A phenylalanine on one of the target's helices is the landmark of this site, with several side chains of the starting binder gathered around its ring. The target is an AlpA family transcriptional regulator from Rhodanobacteraceae, possibly a single domain of it, and the binder is a 93-residue minibinder.

Target sequence: MQSAPARQPLQWLRLPDLITRRRRSRSATYRDIEDGLFPPPVRLGANSSVWPEFEVDAIDRARLAGASDDDIRALVAQQVQNRKAAA

Starting binder: GPSNLSPAEQRRARRALRTFRREGPETAARARARGVSPAVVSITLVSWLSFLLQMADLLTRRVYRRLVAEVDRLGADDAESIAEIGRRVLADE

In silico complex, binder last:
């Protein structure tokens, strides 16, 4: 009987991955963050910034569902609040 | 069927789902009070459950994709329905 393969954690996305996936520049991404339309990065030590893939995916799915910018701001605010509850 | 999760993983799964069931209704209520659509409420709840599973070291790409797919297939938009989907997805791992 074969054992199940080891589980793999969900991916953390780096900025180049985001630029490719979202087709938005670095500056546009940080402008979206300032506007509350995209979550801020999670810092991994010095100068390393990542985003949980499920947070990015949630925003994409909300846009596809016709979410307004205000809906997106509410979702992003909740994502940020979730991270603070874990700290 | 029997779970492939270790006993420690099963305990972390139960704790994450209890937290979600406790806090999810308030999360949904806040989203609804802001006037977001039911689809966005569902997405918000799935994002919260996904966060809790990530912290429990239980969120893989397979688990996440199955969670989203089942939530969409069943049209789930409340905390208890989404928690039960989460339980079933984890039990099948």
């Amino acid at each position: 009987m074969q054992s199940a393969p080891a589980r793999q954690p969900l991916q953390w996305l780096r900025l180049p991955d985001l630029i490719t996936r979202r087709r938005r520049s670095r500056s546009a991404t940080y402008r979206d963050i300032e506007d509350g339309l995209f979550p801020p990065p999670v810092r991994l030590g010095a100068n390393s910034s990542v985003w949980p893939e499920f947070e990015v995916d949630a925003i994409d799915r909300a846009r596809l569902a016709g979410a307004s910018d205000d809906d997106i701001r509410a979702l992003v605010a909740q994502q940020v609040q979730n991270r603070k509850a874990a700290a | 069927g029997p779970s492939n999760l270790s006993p420690a993983e099963q305990r972390r799964a139960r704790r994450a789902l209890r937290t979600f069931r406790r806090e999810g209704p308030e999360t949904a209520a806040r989203a609804r009070a802001r006037g977001v659509s039911p689809a966005v409420v569902s997405i918000t709840l799935v994002s919260w459950l996904s966060f809790l599973l990530q912290m429990a070291d239980l969120l893989t790409r397979r688990v996440y994709r199955r969670l989203v797919a089942e939530v969409d297939r069943l049209g789930a938009d409340d905390a208890e329905s989404i928690a039960e989907i989460g339980r079933r997805v984890l039990a099948d791992e």

No experiment stands behind these structures or binding outcomes; all are predictions. Each trial makes substitutions in the binder and is compared with the reference, the best design so far.

## Trial 1: N4Y

What does N4Y do in a binder loop, where the asparagine has no lasting contact with the target? It is predicted to be tolerated, and the starting design remains the reference. Tyrosine finds no steady partner either, so its ring probably adds nothing to the interface.

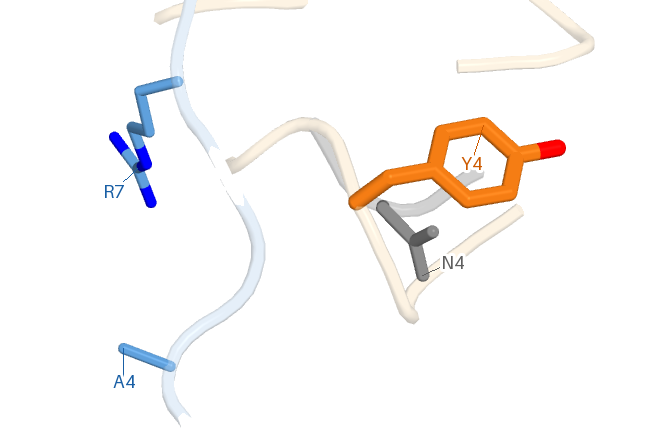
N4Y near target A4 and R7, with the old side chain gray, the new one orange and target residues blue. The close-ups each come from a single predicted structure, whose polar contacts are dashed; the description keeps to bonds found in a majority of the models.

## Trial 2: R61K

Binder R61, on helix 3, lies against target L10 and forms a salt bridge with E53; how does R61K compare? Predicted affinity is about the same, so the reference stays. Lysine loses the salt bridge but touches target L10 and Q11, with a backbone hydrogen bond to Q8. The charge pair appears dispensable.

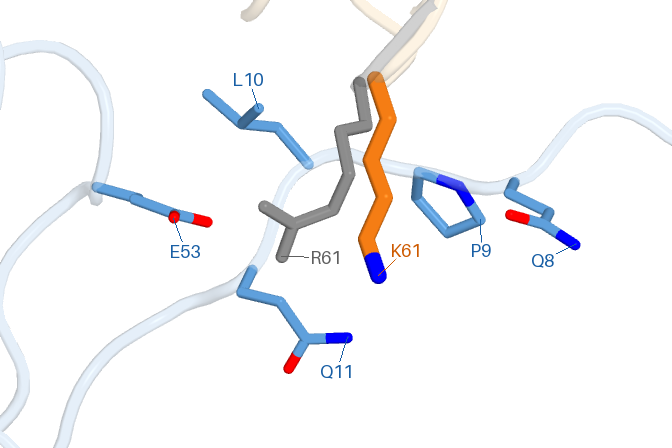
R61K with target Q8, P9, L10, Q11 and E53.

## Trial 3: S47N+V68W

What follows from S47N+V68W, when the serine on helix 2 only grazes target F54, A58, Q79 and N82, and the valine on helix 3 rests on target R61? The pair is predicted to be advantageous and becomes the reference.

N47 settles against target F54 and A58 and hydrogen bonds to Q79, while W68 keeps the contact with target R61. Asparagine's longer reach may fill the space better, and tryptophan offers the arginine a broad face, but the gain cannot be assigned to either alone.

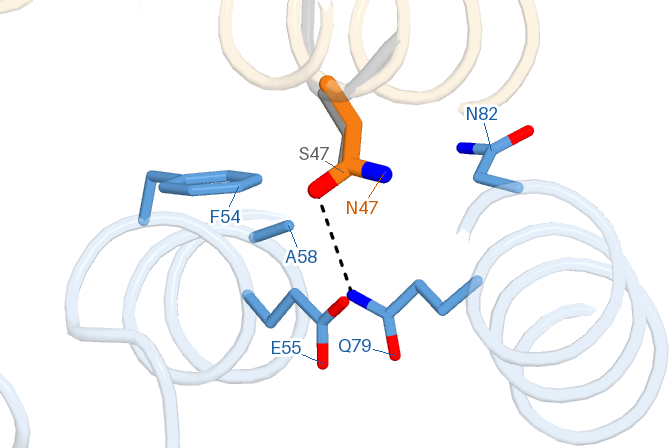
S47N with target F54, E55, A58, Q79 and N82.

## Trial 4: T44E+R61E

How does T44E+R61E fare? Binder T44 brushes target L75 and Q78, while binder R61 bonds to the Q8 backbone, touches L10 and pairs with E53. By the model, the variant is about as likely to bind, and it is not kept.

E44 skims only target L75. E61 retains the Q8 and L10 contacts while placing like charge near E53. Elsewhere, binder N47 gains target L75 and binder F51 loses R83. Even charge reversal at 61 is accommodated, perhaps because a backbone bond needs no particular side chain.

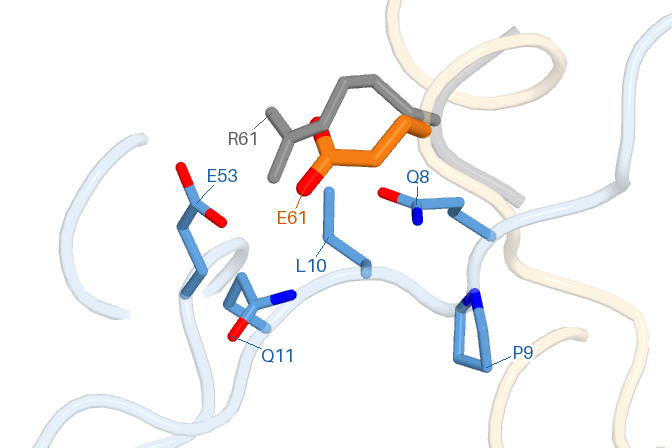
R61E with target Q8, P9, L10, Q11 and E53.

## Trial 5: V40N

What happens with V40N, at a helix 2 valine in light contact with target A67 and D71? Predicted affinity is lower, and the valine stays. Asparagine grazes those residues plus A62 and A65 without forming a hydrogen bond. A polar amide among alanines probably gives up water and gets little back.

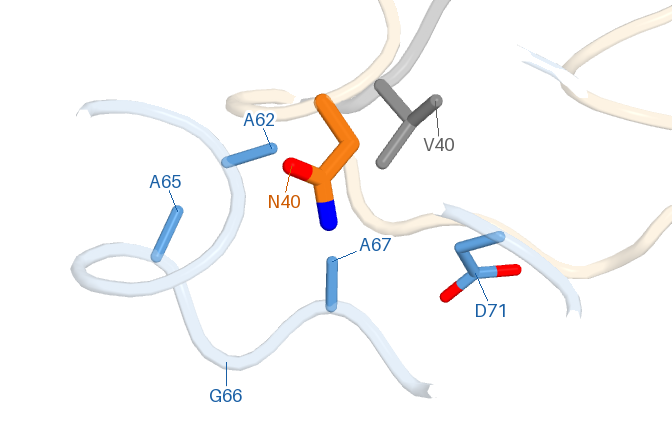
V40N with target A62, A65, G66, A67 and D71.

## Trial 6: L59Y+R61Q

What comes of L59Y+R61Q, given that the loop leucine nestles against target L10 and F54, and the arginine meets Q8, L10 and E53? The combination is predicted to be damaging and is dropped.

Y59 keeps the leucine's partners, while Q61 touches target Q8 and Q11 and hydrogen bonds to E53. Binder Q54 shifts from target F54 to L10, binder N47 loses A58, and binder Y64 loses L10. The bulkier tyrosine may disturb this hydrophobic cluster, though it is not tested alone.

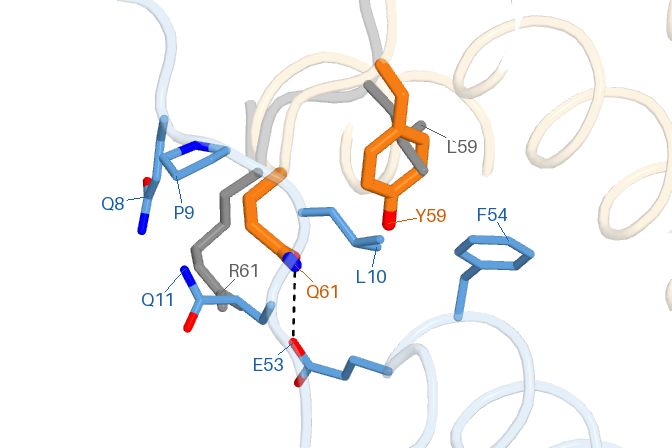
L59Y and R61Q with target Q8, P9, L10, Q11, E53 and F54.

## Trial 7: N47T+R61M

Binder N47 contacts target F54, A58 and Q79, and binder R61 contacts Q8, L10 and E53; where does N47T+R61M lead? The model makes this design less likely to bind, so the reference holds.

T47 keeps only target F54. M61 leans on L10 and E53, with neither the salt bridge nor the backbone bond to Q8. Losing polar contacts in both places may add up, but this trial cannot apportion the cost.

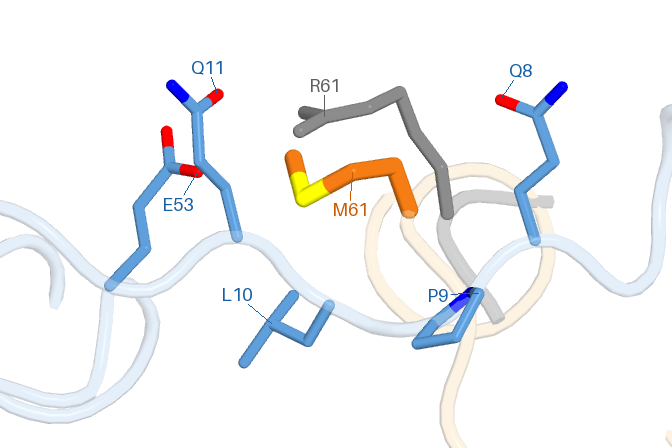
R61M with target Q8, P9, L10, Q11 and E53.

## Trial 8: S50K

What is the effect of S50K, where the helix 2 serine sits against target F54? Predicted affinity falls, and serine is retained. Lysine still touches F54, but binder N47 loses its bond to target Q79, and the contact with target D71 passes from binder V36 to the S37 backbone. A long, charged side chain may crowd the ring and nudge the binder aside.

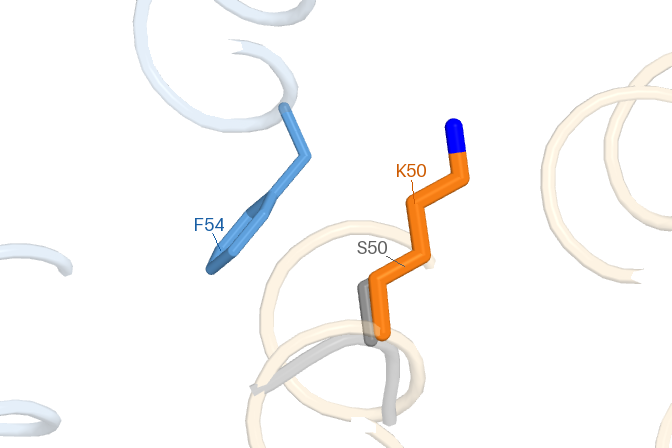
S50K with target F54.

## Trial 9: D57Q

What about D57Q, at a binder loop aspartate with no steady target partner? It is predicted to be tolerated, leaving the reference as it is. Glutamine makes no lasting contact either, which likely explains why removing the charge matters little.

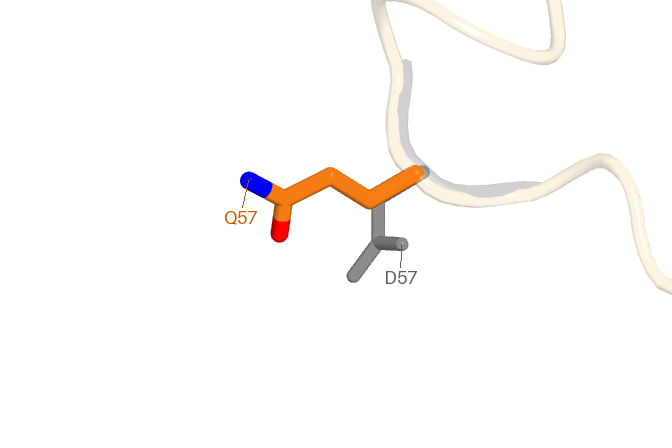
D57Q, with no target residue close enough to be drawn.

## Trial 10: V36N+N47L

How does V36N+N47L compare, when the loop valine touches target D71 and the asparagine meets F54, A58 and Q79? Its predicted affinity is lower, and neither substitution is kept.

N36 hydrogen bonds to target D71. L47 lies against F54, E55 and Q79, giving up A58 and the hydrogen bond. Leucine may be a poor match for these partly polar neighbors, although either substitution could be responsible.

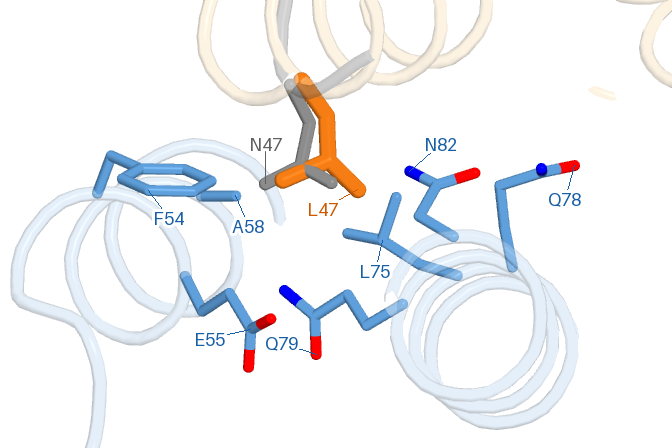
N47L with target F54, E55, A58, L75, Q78, Q79 and N82.

## Trial 11: N47T

What does N47T do alone to the position that touches target F54 and A58 and bonds to Q79? The model finds binding about as likely as before, and N47 stays.

Threonine keeps only F54, while binder Q54 picks up target W12. The Q79 bond therefore seems inessential, and the setback in trial 7 probably comes from R61M or from the combination.

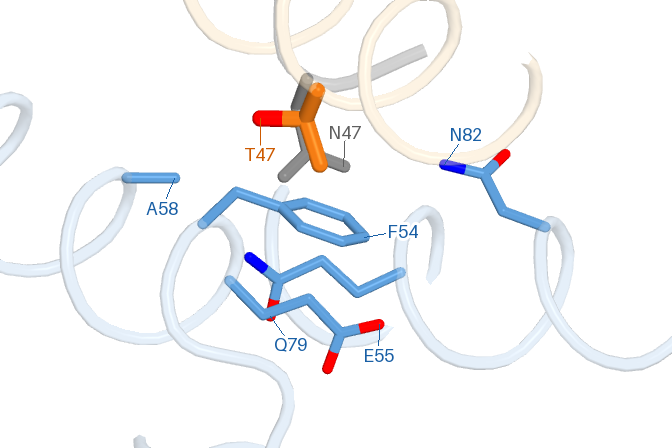
N47T with target F54, E55, A58, Q79 and N82.

## Trial 12: T60N+R61Q

Binder T60, in a loop, rests on target R7, and binder R61 meets Q8, L10 and E53; what does T60N+R61Q bring? The pair is predicted to be tolerated but does not displace the reference.

N60 still touches target R7, and Q61 contacts only Q8, keeping the backbone bond. Binder E93 gains a salt bridge with target R7, while binder N47 loses F54. Since glutamine is acceptable here, L59Y becomes the likelier cause in trial 6.

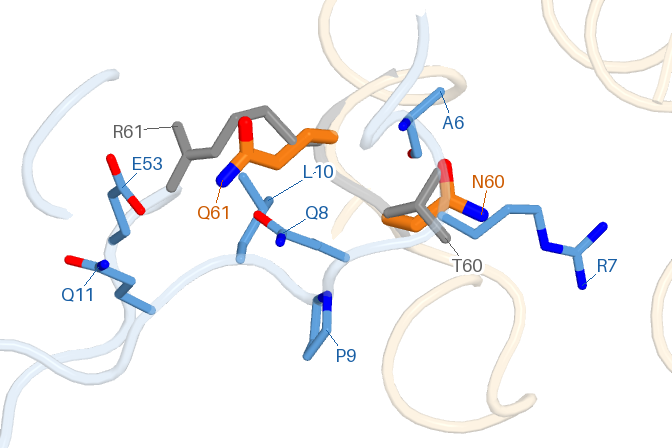
T60N and R61Q with target A6, R7, Q8, P9, L10, Q11 and E53.

## Trial 13: R61K+D72A

What happens with R61K+D72A? Binder R61 contacts target Q8, L10 and E53, while binder D72, also on helix 3, forms a salt bridge with the target's own R61. Predicted affinity hardly moves, and the reference stands.

K61 holds only Q8, and A72 has no steady partner. The binder S37 backbone gains a bond to target D71, and binder N47 loses F54. Both salt bridges disappear at little apparent cost, perhaps because water competes for such surface charges.

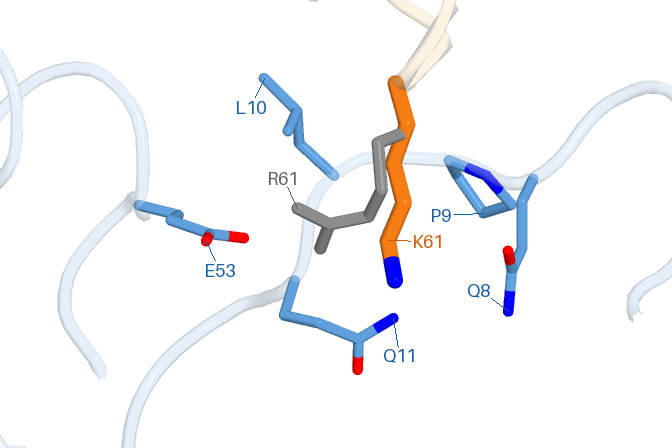
R61K with target Q8, P9, L10, Q11 and E53.

## Trial 14: V40I

How does V40I fare at the valine that grazes target A67 and D71? It is predicted to be tolerated and is not carried forward. Isoleucine meets both residues more fully, while binder N47 loses target F54. Set beside V40N, this suggests that nonpolar character matters more here than added size.

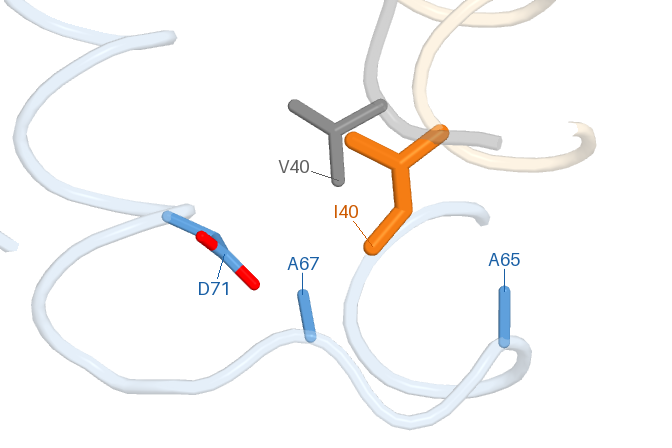
V40I with target A65, A67 and D71.

## Trial 15: W48D

What does W48D do on helix 2, where the tryptophan lies against target N82? Predicted affinity is higher, and this design becomes the reference.

D48 hydrogen bonds to target Q78 and N82 and also rests against Q78. Binder S37 bonds to target D71 through backbone and side chain, replacing the V36 contact, and binder V40 closes on target A67. A carboxylate accepts hydrogen bonds from amides, so it plausibly suits this polar patch better than a bulky ring.

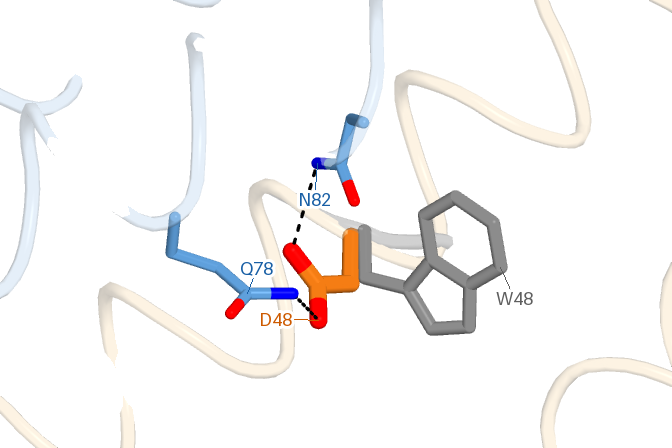
W48D with target Q78 and N82.

## Trial 16: R34A+N47S

What results from R34A+N47S, when the helix 1 arginine lies against target A74 and the asparagine meets F54, A58 and Q79? By the model, the variant is far less likely to bind, and the reference is kept.

A34 has no steady contact, S47 only skims target F54 and A58, and binder D48 loses its bond to Q78. Shortening both side chains may loosen the fit along this target helix, but their separate shares are unknown.

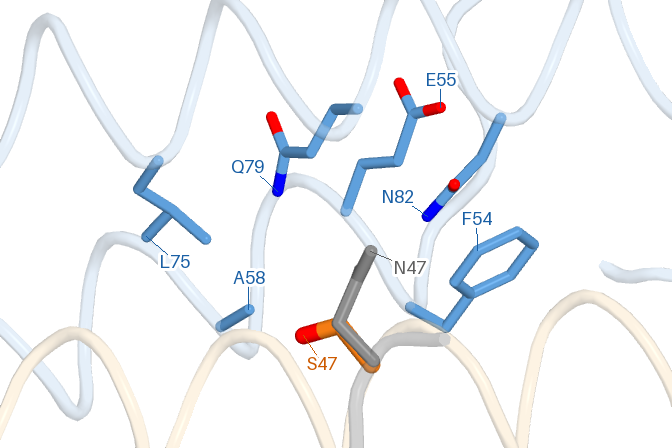
N47S with target F54, E55, A58, L75, Q79 and N82.

## What the target wants

The best design carries S47N+W48D+V68W. The model rates it far more likely to bind than the start and is confident in its interface.

Final binder: GPSNLSPAEQRRARRALRTFRREGPETAARARARGVSPAVVSITLVNDLSFLLQMADLLTRRVYRRLWAEVDRLGADDAESIAEIGRRVLADE

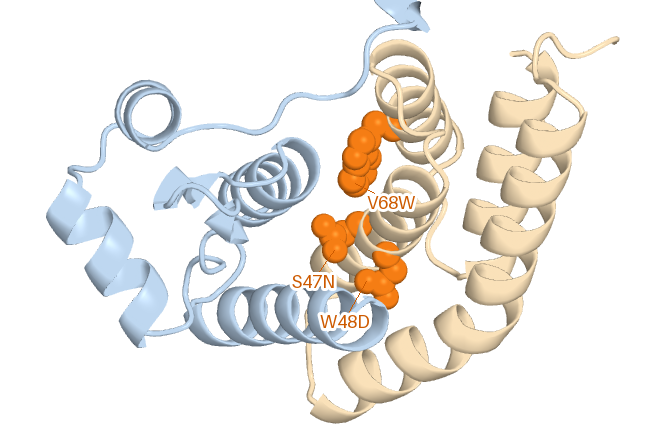
The final complex, with the target pale blue, the binder pale orange and side chains that differ from the start as orange spheres.

The predictions favor close cover of target F54 and L10, supplied by binder F51, L59 and Y64, with Q54 and a small S50 alongside. Binder I43 lies across target A58, R61 and A62, and W68 also meets that arginine. Position 40, facing target A67, suits valine or isoleucine. Several of these residues, including I43, F51 and Y64, are never varied, so their importance is inferred from contacts.

Along the target's polar stretch, the predictions favor aspartate at binder 48 for Q78 and N82, and asparagine at 47 near Q79, with threonine tolerated. Binder R34, beside target A74, is prudent to keep. Binder positions 4 and 57 appear permissive, and the salt bridges from 61 and 72 seem optional.

The clearest substitutions to avoid are asparagine at binder 40 and lysine at 50. L59Y, R61M, V36N, N47L, R34A and N47S also call for caution, though each is predicted to be damaging only as part of a pair.